The target is an HxlR family transcriptional regulator from Actinomycetes.

Target sequence: MDVPDQVSEALTTCRLRDVLDRVGDKWSVLIMALLGDGPRRYSDLRRSIDGISQRMLTLTLRSLERDGLVIRTVTPTTPPRVDYELTPVGHTLSKEVSSLIQWSERHREYIGMSRRSYDAR

Starting nanobody (VHH), numbered sequentially along the chain: EVQLVESGGGLVQPGGSLTLSCAASGFSFMFYRMAWYRQAPGKKRELVAGVNILGDTNYMDSVKGRFTISRDNAKNSVYLQMNSLRAEDTAVYYCAARGFGGPDYDYWGQGTLVTVSS

A model of the two together, with the target as the first chain:
Amino acid sequence: MDVPDQVSEALTTCRLRDVLDRVGDKWSVLIMALLGDGPRRYSDLRRSIDGISQRMLTLTLRSLERDGLVIRTVTPTTPPRVDYELTPVGHTLSKEVSSLIQWSERHREYIGMSRRSYDAR
Amino acid sequence: EVQLVESGGGLVQPGGSLTLSCAASGFSFMFYRMAWYRQAPGKKRELVAGVNILGDTNYMDSVKGRFTISRDNAKNSVYLQMNSLRAEDTAVYYCAARGFGGPDYDYWGQGTLVTVSS
């Protein structure tokens, strides 16, 4: 087995795992939701997300920017103004995440009943 | 079950005030933009007021300065304070919720009737 070539190809095509990591990360989901209506300042995001630390907000925004889902824009005012917004690709992912949340909401009762039946075994 | 339940409609004289309430259940309210729509007999349904996830509001021109939309995420509720009511405000008022990822409204209430008449 030629492991180096297969590992390299798998790493370049392992985009599904990266997407699942974003969908499973509550901070990323909240940030994408808040940016759905347009650009926001860092302070607006921090204020809007209850319980997020400055470190966690910064790390999450960097991750979203690295993935091309968010763009950071610096306006050289005094002090500098920093805005974040979804990229076009970020908007398409946000739509898919919203659909998954709606699916979960629609099937909440069914899943609950299924869990109760399973747990009663 | 997902539900949006409107209340507070009724008969009121011109110049009067009403507060409409919409209680939401069965979905993650904080992730939804909320809106009030209205439909008068024989007319198309029209957007009255909206409030996004951050609490920013928007209004149709004819209600600006008279109506105020607000949301309370702790109570999963959205409100429409209607002041200086006019006969033209007579309609069935609907609460609607739209997810953060798209333009379509995902959930609608059954409506509450507001009648403005002498």
């Amino acid at each position: 087995m030629d492991v180096p070539d297969q590992v390299s190809e798998a790493l370049t095509t392992c985009r599904l795992r990266d997407v699942l990591d974003r969908v499973g990360d509550k901070w990323s989901v909240l940030i994408m939701a808040l940016l759905g209506d347009g650009p926001r300042r860092y302070s607006d995001l921090r204020r809007s997300i209850d319980g997020i630390s400055q470190r966690m907000l910064t790390l999450t925004l960097r991750s979203l920017e690295r993935d091309g889902l968010v763009i950071r824009t610096v306006t050289p005012t005094t002090p500098p103004r920093v805005d974040y917004e979804l990229t076009p690709v970020g908007h398409t992912l946000s739509k898919e995440v919203s659909s998954l949340i709606q699916w979960s909401e629609r099937h909440r009762e069914y899943i609950g009943m299924s869990r109760r039946s399973y747990d009663a075994r | 079950e997902v539900q949006l339940v409107e209340s507070g409609g009724g008969l009121v004289q011109p110049g009067g005030s009403l507060t409409l309430s919409c209680a939401a259940s069965g979905f993650s309210f904080m992730f939804y933009r909320m809106a009030w729509y209205r439909q008068a007999p024989g007319k198309k349904r029209e957007l009255v007021a909206g409030v996004n996830i951050l609490g920013d509001t928007n209004y149709m021109d004819s209600v600006k300065g008279r109506f105020t939309i607000s949301r309370d995420n702790a109570k999963n509720s959205v409100y429409l304070q209607m002041n200086s009511l006019r006969a033209e405000d007579t309609a069935v008022y609907y609460c609607a919720a739209r997810g953060f990822g798209g333009p379509d409204y995902d959930y609608w209430g059954q409506g509450t009737l507001v009648t403005v008449s002498s």

None of these binders has been made or tested; their structures and binding effects are all predictions.

Problem 1. Were the binder to carry Met30Arg in CDR1, with Gly99Leu and Gly102Gln in CDR3, how would it fare relative to the starting design?

Solution. It is predicted to fare better, and it becomes the current lead. Two glycines that offered little gain side chains that reach a target helix. Leu99 rests against the target's Ser98, Ile101 and Gln102, while the binder's own Gln102 hydrogen-bonds to target Ser98 and Ser99. Arg30 also meets target Leu30 more fully than methionine did. Filling space along the helix plausibly helps, though this step cannot divide the credit.

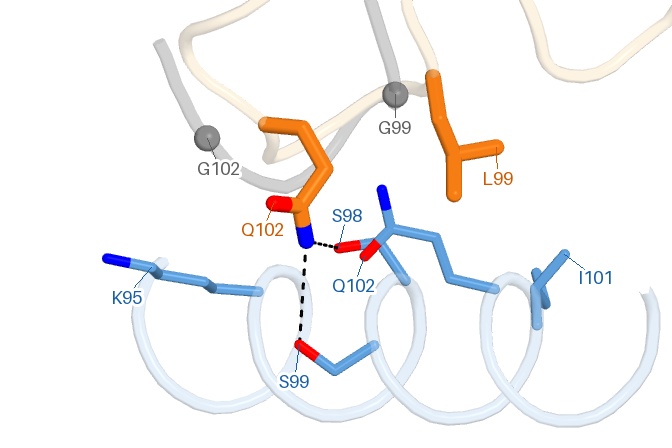
Gly99Leu and Gly102Gln beside target Ser98, Ser99, Ile101 and Gln102, with old side chains gray, new ones orange and target residues blue. The close-ups each come from a single predicted structure, whose polar contacts are dashed; the text follows the consensus of the predictions, so the two can differ.

Problem 2. Would you expect Arg30Lys, Asp56Asn and Gln102Arg to loosen the current lead's hold on the target?

Solution. No, the predicted hold is about the same, and the edits are not kept. Lys30 leaves target Leu30, and neutral Asn56 in CDR2 gives up the salt bridge to target Arg40. Arg102 still donates hydrogen bonds, now to target Ser99 and Gln102. Either the lost contacts matter little or the new ones offset them.

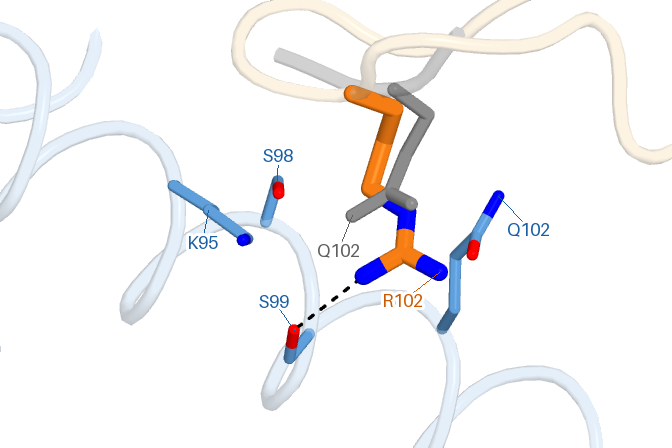
Gln102Arg beside target Lys95, Ser98, Ser99 and Gln102.

Problem 3. True or false: Phe27Pro in CDR1 would cost the binder some of its binding.

Solution. False; predicted binding is retained, and the current lead stays. Phe27 only grazes target Glu105 and Arg108, whereas proline settles against Arg108. However, the neighboring Gly26 and Ser28 lose their backbone hydrogen bonds to the target, which suggests an even trade.

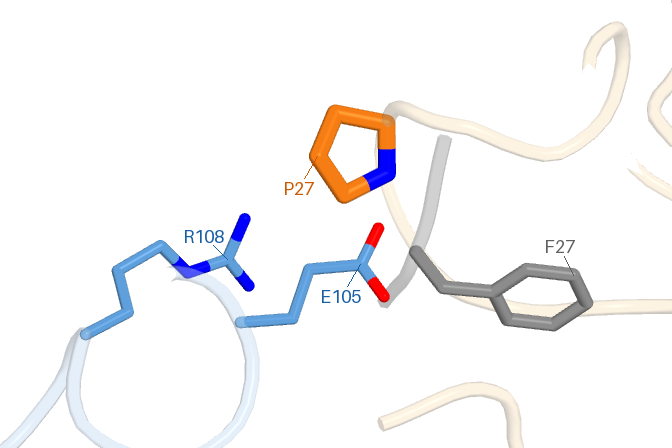
Phe27Pro beside target Glu105 and Arg108.

Problem 4. Is binding enhanced by the variant with Phe100Leu and Gly101Pro in CDR3?

Solution. No, predicted binding is diminished, and both edits are dropped. The Phe100 ring spans target Ala33, Ser94, Ser98 and Ile101, while the smaller leucine reaches only Lys95 and Ser98. Pro101 picks up target Gly36, but binder Gln102 loses both hydrogen bonds to the serines. The missing ring, a stiffer loop or both could be responsible.

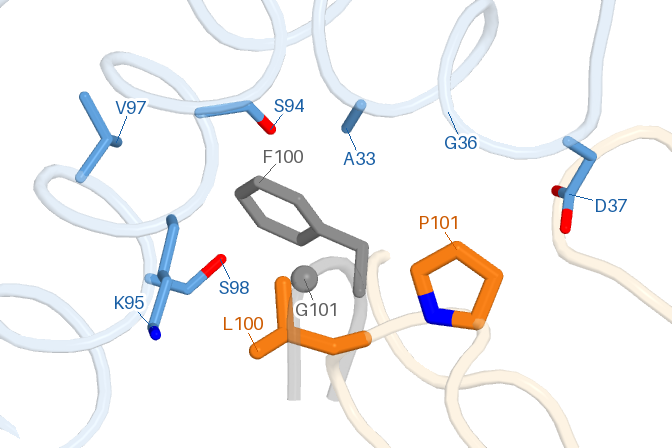
Phe100Leu and Gly101Pro among target Ala33, Gly36, Ser94, Lys95 and Ser98.

Problem 5. Consider Ile53Val in CDR2, with Gln102Tyr and Tyr107Asn in CDR3. Do they raise, lower or preserve binding?

Solution. They lower predicted binding and are set aside. Valine, one carbon shorter, keeps target Leu34 but loses Ala33, and Asn107 gives up a faint contact with target Glu105. Tyr102 lies along the helix and hydrogen-bonds to target Ser99 and Gln102, so broad contact at one position does not ensure a better design.

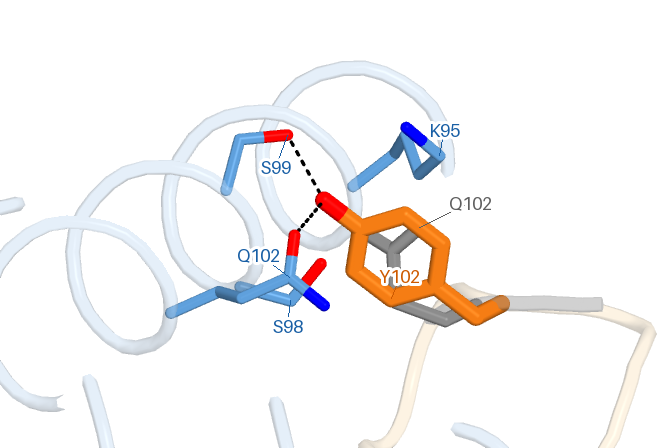
Gln102Tyr beside target Lys95, Ser98, Ser99 and Gln102.

Problem 6. Were the binder to carry Ile53Phe and Tyr107Leu, how would it fare relative to the current lead?

Solution. It is predicted to fare worse, so neither edit is kept. Phe53 touches the same target residues as isoleucine, Ala33 and Leu34, but binder Phe31 and Asn52 lose their packing against target Ala33 and Asp37, respectively. The bulky ring may crowd its neighbors, although Leu107 also loses the light touch on target Glu105.

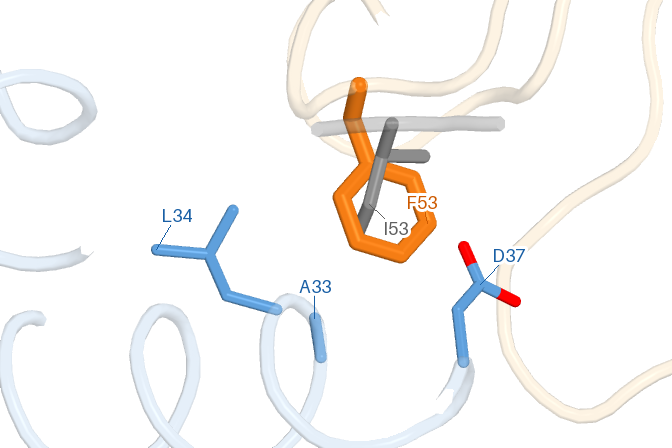
Ile53Phe beside target Ala33, Leu34 and Asp37.

Problem 7. Would you expect Asp56Ile and Leu99Gly to loosen the binder's hold?

Solution. Yes, the modelled hold loosens, and the current lead stands. Ile56 cannot form a salt bridge with target Arg40, and Gly99 has no side chain to lay against target Ser98, Ile101 and Gln102. Since losing that bridge is tolerated in step 2, the missing leucine is the likelier cause.

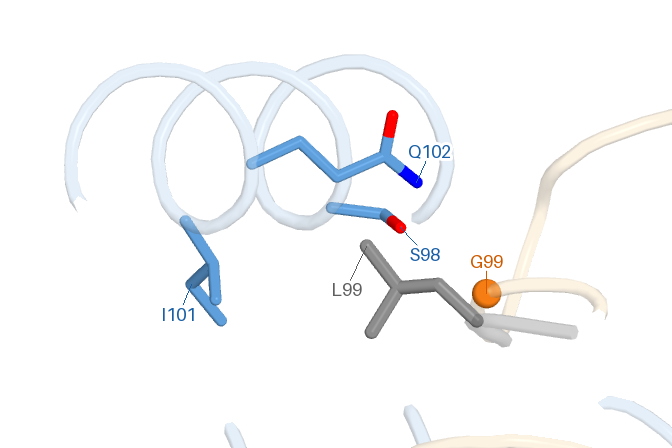
Leu99Gly beside target Ser98, Ile101 and Gln102.

Problem 8. True or false: Gly26Trp, Leu54Trp and Phe100Asn, one in each CDR, would cost the binder some binding.

Solution. True; the predicted loss is large, and all three are discarded. The variant cannot be placed reliably on the target, so its contacts are unknown. In the current lead, the Gly26 backbone bonds to target Arg108, Leu54 lies on target Leu34 and Arg40, and Phe100 bridges two helices. Added bulk or the loss of the ring could each upset this fit.

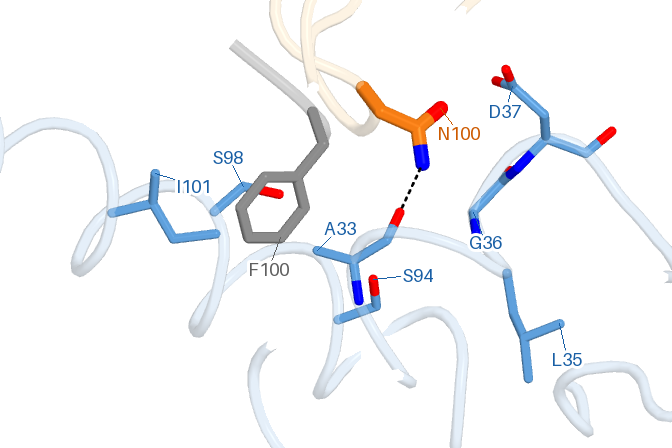
Phe100Asn with target Ala33, Ser94, Ser98 and Ile101.

Problem 9. Is binding enhanced by the Arg33Lys variant in CDR1?

Solution. No, predicted binding is essentially unaltered, and Arg33 stays. Lysine keeps the positive charge but loses the salt bridge to target Asp37, and binder Asn52 stops packing against that same loop residue. The bridge appears to contribute little.

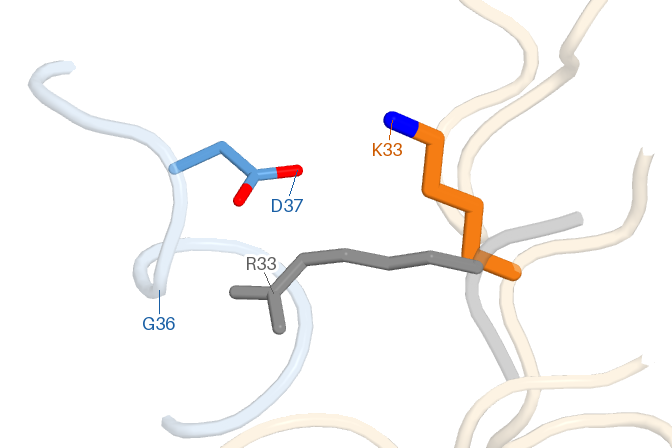
Arg33Lys beside target Gly36 and Asp37.

Problem 10. Consider Phe31Pro, Leu54Ile and Tyr107Ile. Do they raise, lower or preserve binding?

Solution. They are predicted to lower it and are not adopted. In CDR1, Pro31 abandons the patch of target Val29, Leu30 and Ala33 that phenylalanine covers, and Ile107 makes no lasting contact. Ile54 keeps target Leu34 and Arg40 and adds Ser48, so suspicion falls more on the other two edits.

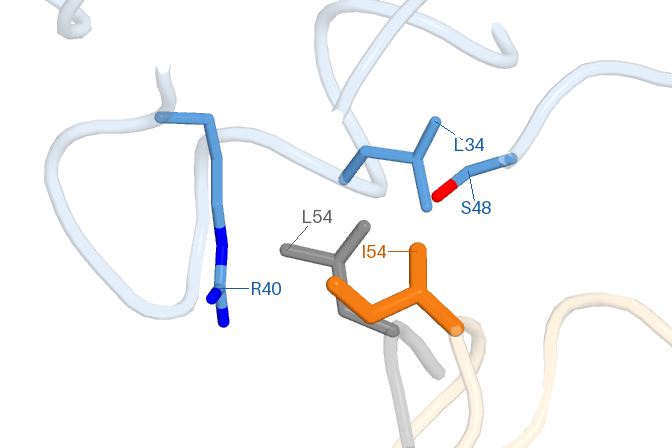
Leu54Ile beside target Leu34, Arg40 and Ser48.

Problem 11. Were the binder to carry Leu99Gln, how would it fare relative to the current lead?

Solution. It is predicted to fare far worse, so Leu99 stays. No dependable model of the complex emerges. Glutamine is close to leucine in size but polar, and probably a poor partner for target Ile101. Together with the glycine variants, this suggests that the position needs nonpolar bulk.

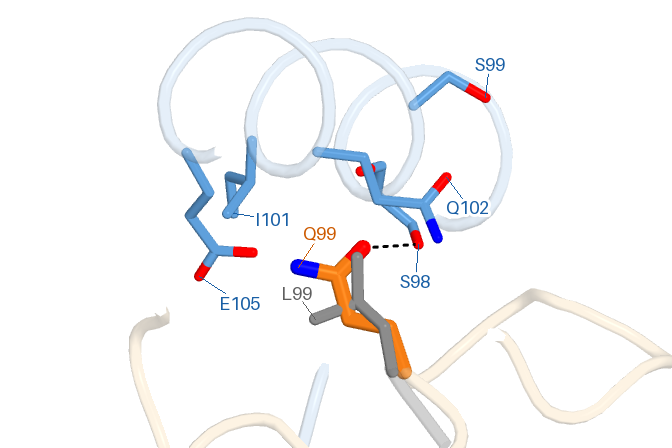
Leu99Gln with target Ser98, Ile101 and Gln102.

Problem 12. Would you expect Phe31Leu to loosen the binder's hold?

Solution. No, it tightens the predicted hold, and this variant becomes the current lead. Phenylalanine presses on target Val29, Leu30 and Ala33, whereas leucine only brushes Leu30, Ala33 and Ile101. The contacts do not explain the gain. A moderate nonpolar side chain may simply fit more easily here than a large ring or a rigid proline.

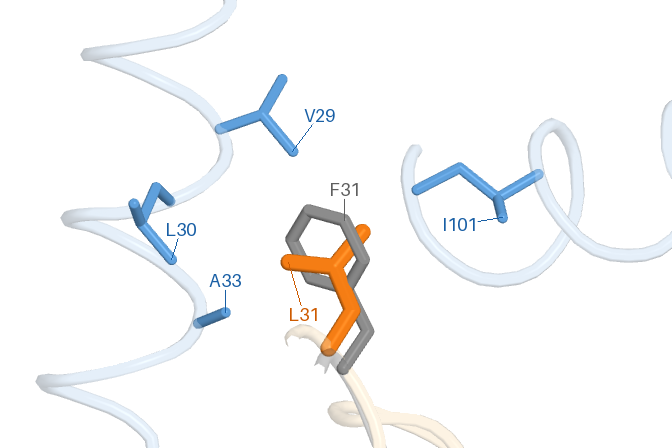
Phe31Leu beside target Val29, Leu30, Ala33 and Ile101.

Problem 13. True or false: Phe100Gln would cost the binder some binding.

Solution. True, much of the predicted binding is lost, and the edit is rejected. Phe100 now nestles among target Val29, Ala33, Ser94, Ser98 and Ile101, with its backbone bonded to Ser98. With glutamine, the binder has no trustworthy placement. This single edit implies that a flexible amide cannot replace the ring in this largely nonpolar site.

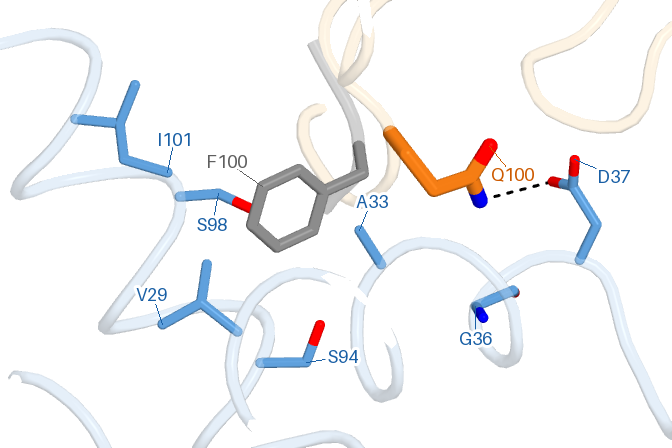
Phe100Gln with target Val29, Ala33, Ser94, Ser98 and Ile101.

Problem 14. Is binding enhanced by the variant with Leu54Pro and Phe100Tyr?

Solution. Yes, predicted binding is enhanced, and both edits join the current lead. Pro54 keeps leucine's contacts with target Leu34 and Arg40, and Tyr100 keeps all of phenylalanine's, so the contacts alone give no reason. Proline may steady CDR2, or tyrosine may fill its site better, but neither is tried alone.

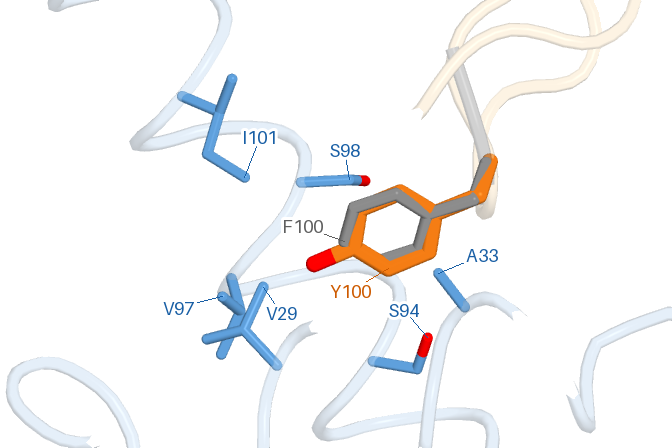
Phe100Tyr among target Val29, Ala33, Ser94, Ser98 and Ile101.

Problem 15. Consider Pro54Leu and Gln102Val. Do they raise, lower or preserve binding?

Solution. They lower predicted binding sharply and are dropped. Restored Leu54 touches the same target residues as proline. Val102 still meets target Gln102, but its side chain cannot hydrogen-bond to Ser98 or Ser99. Bonds from binder Tyr100 to target Ser98 and from binder Tyr107 to target Glu105 also vanish. Losing this polar network is a plausible cause, though removing the proline may contribute.

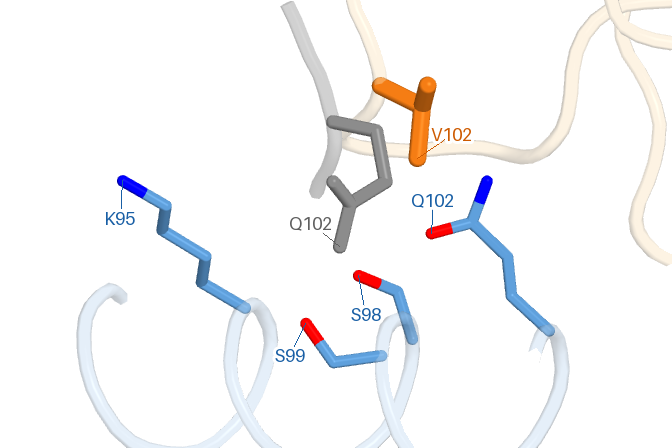
Gln102Val beside target Lys95, Ser98, Ser99 and Gln102.

Problem 16. Were the binder to carry Tyr100Trp, Asp106Tyr and Tyr107Val, how would it fare relative to the current lead?

Solution. It is predicted to fare far worse, and the current lead stands. Trp100 keeps much of the ring's packing and hydrogen-bonds to target Ser94, but trades Val29 for Val97. Farther along CDR3, Tyr106 and Val107 lose the hydrogen bonds to target Gln102 and Glu105, respectively. Those losses may matter as much as the larger ring.

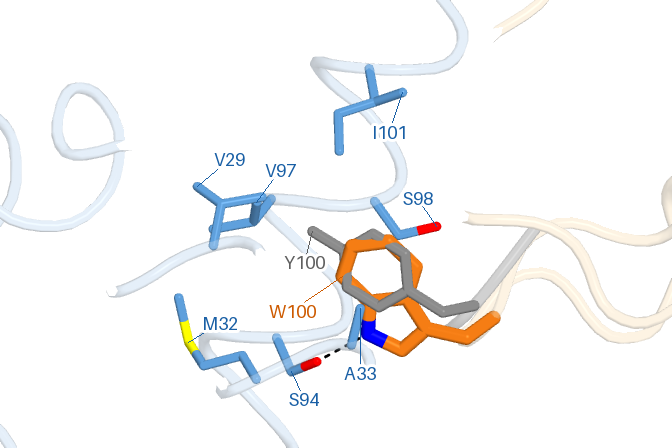
Tyr100Trp among target Val29, Ala33, Ser94, Val97, Ser98 and Ile101.

Problem 17. Would you expect Gly26Gln and Tyr100Leu to loosen the binder's hold?

Solution. Yes, the predicted hold loosens greatly, and neither edit is kept. Gln26 loses the backbone bond to target Arg108. Leu100 touches only target Ala33 and Leu34, letting go of the helix that bears Ser98 and Ile101. The binder shifts, making new contacts with target Asp44, Ser48 and Asp50. This fits the ring acting as an anchor, though the two edits cannot be separated.

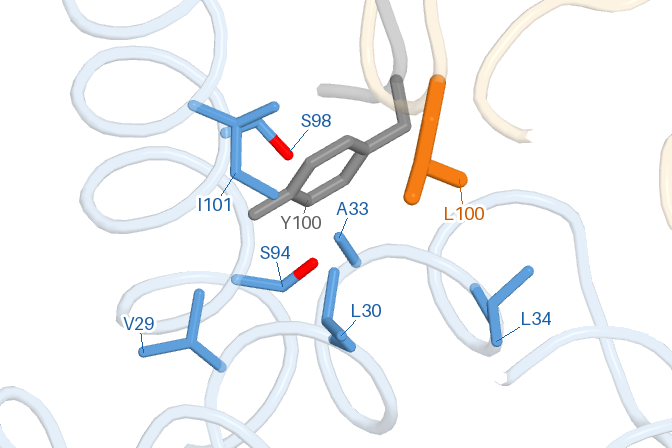
Tyr100Leu with target Val29, Ala33, Leu34, Ser98 and Ile101.

The best design overall comes from step 14 and carries Met30Arg, Phe31Leu, Leu54Pro, Gly99Leu, Phe100Tyr and Gly102Gln. It is predicted to bind far better than the start, with moderate confidence in the modelled interface.

Final sequence: EVQLVESGGGLVQPGGSLTLSCAASGFSFRLYRMAWYRQAPGKKRELVAGVNIPGDTNYMDSVKGRFTISRDNAKNSVYLQMNSLRAEDTAVYYCAARLYGQPDYDYWGQGTLVTVSS

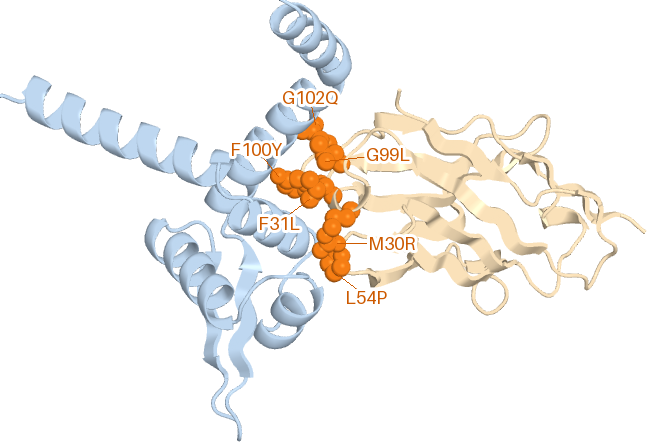
The final complex, with the target pale blue, the binder pale orange and side chains that differ from the start as orange spheres.

Against this target, the predictions favor a CDR3 seated on the helix that includes Ser94 through Glu105. Binder position 99 wants a nonpolar side chain such as leucine against target Ile101, and position 100 wants phenylalanine or tyrosine reaching across to target Val29 and Ala33. Binder position 102 suits a long, flexible hydrogen-bond donor such as glutamine near target Ser98 and Ser99. Asp106 and Tyr107 seem worth keeping, although they are only ever replaced alongside other edits.

Around this core, the predictions favor the binder's compact Leu31, Ile53 and Pro54 near the target helix carrying Leu30, Ala33 and Leu34, with CDR1 hydrogen-bonding to target Glu105 and Arg108. The salt bridges to target Asp37 and Arg40 each appear more dispensable. The clearest thing to avoid is a polar amide at binder position 99 or 100. Combined edits also caution, less directly, against glycine at 99, leucine or tryptophan at 100, valine or tyrosine at 102, proline at 31, and replacing Gly26 or Ile53.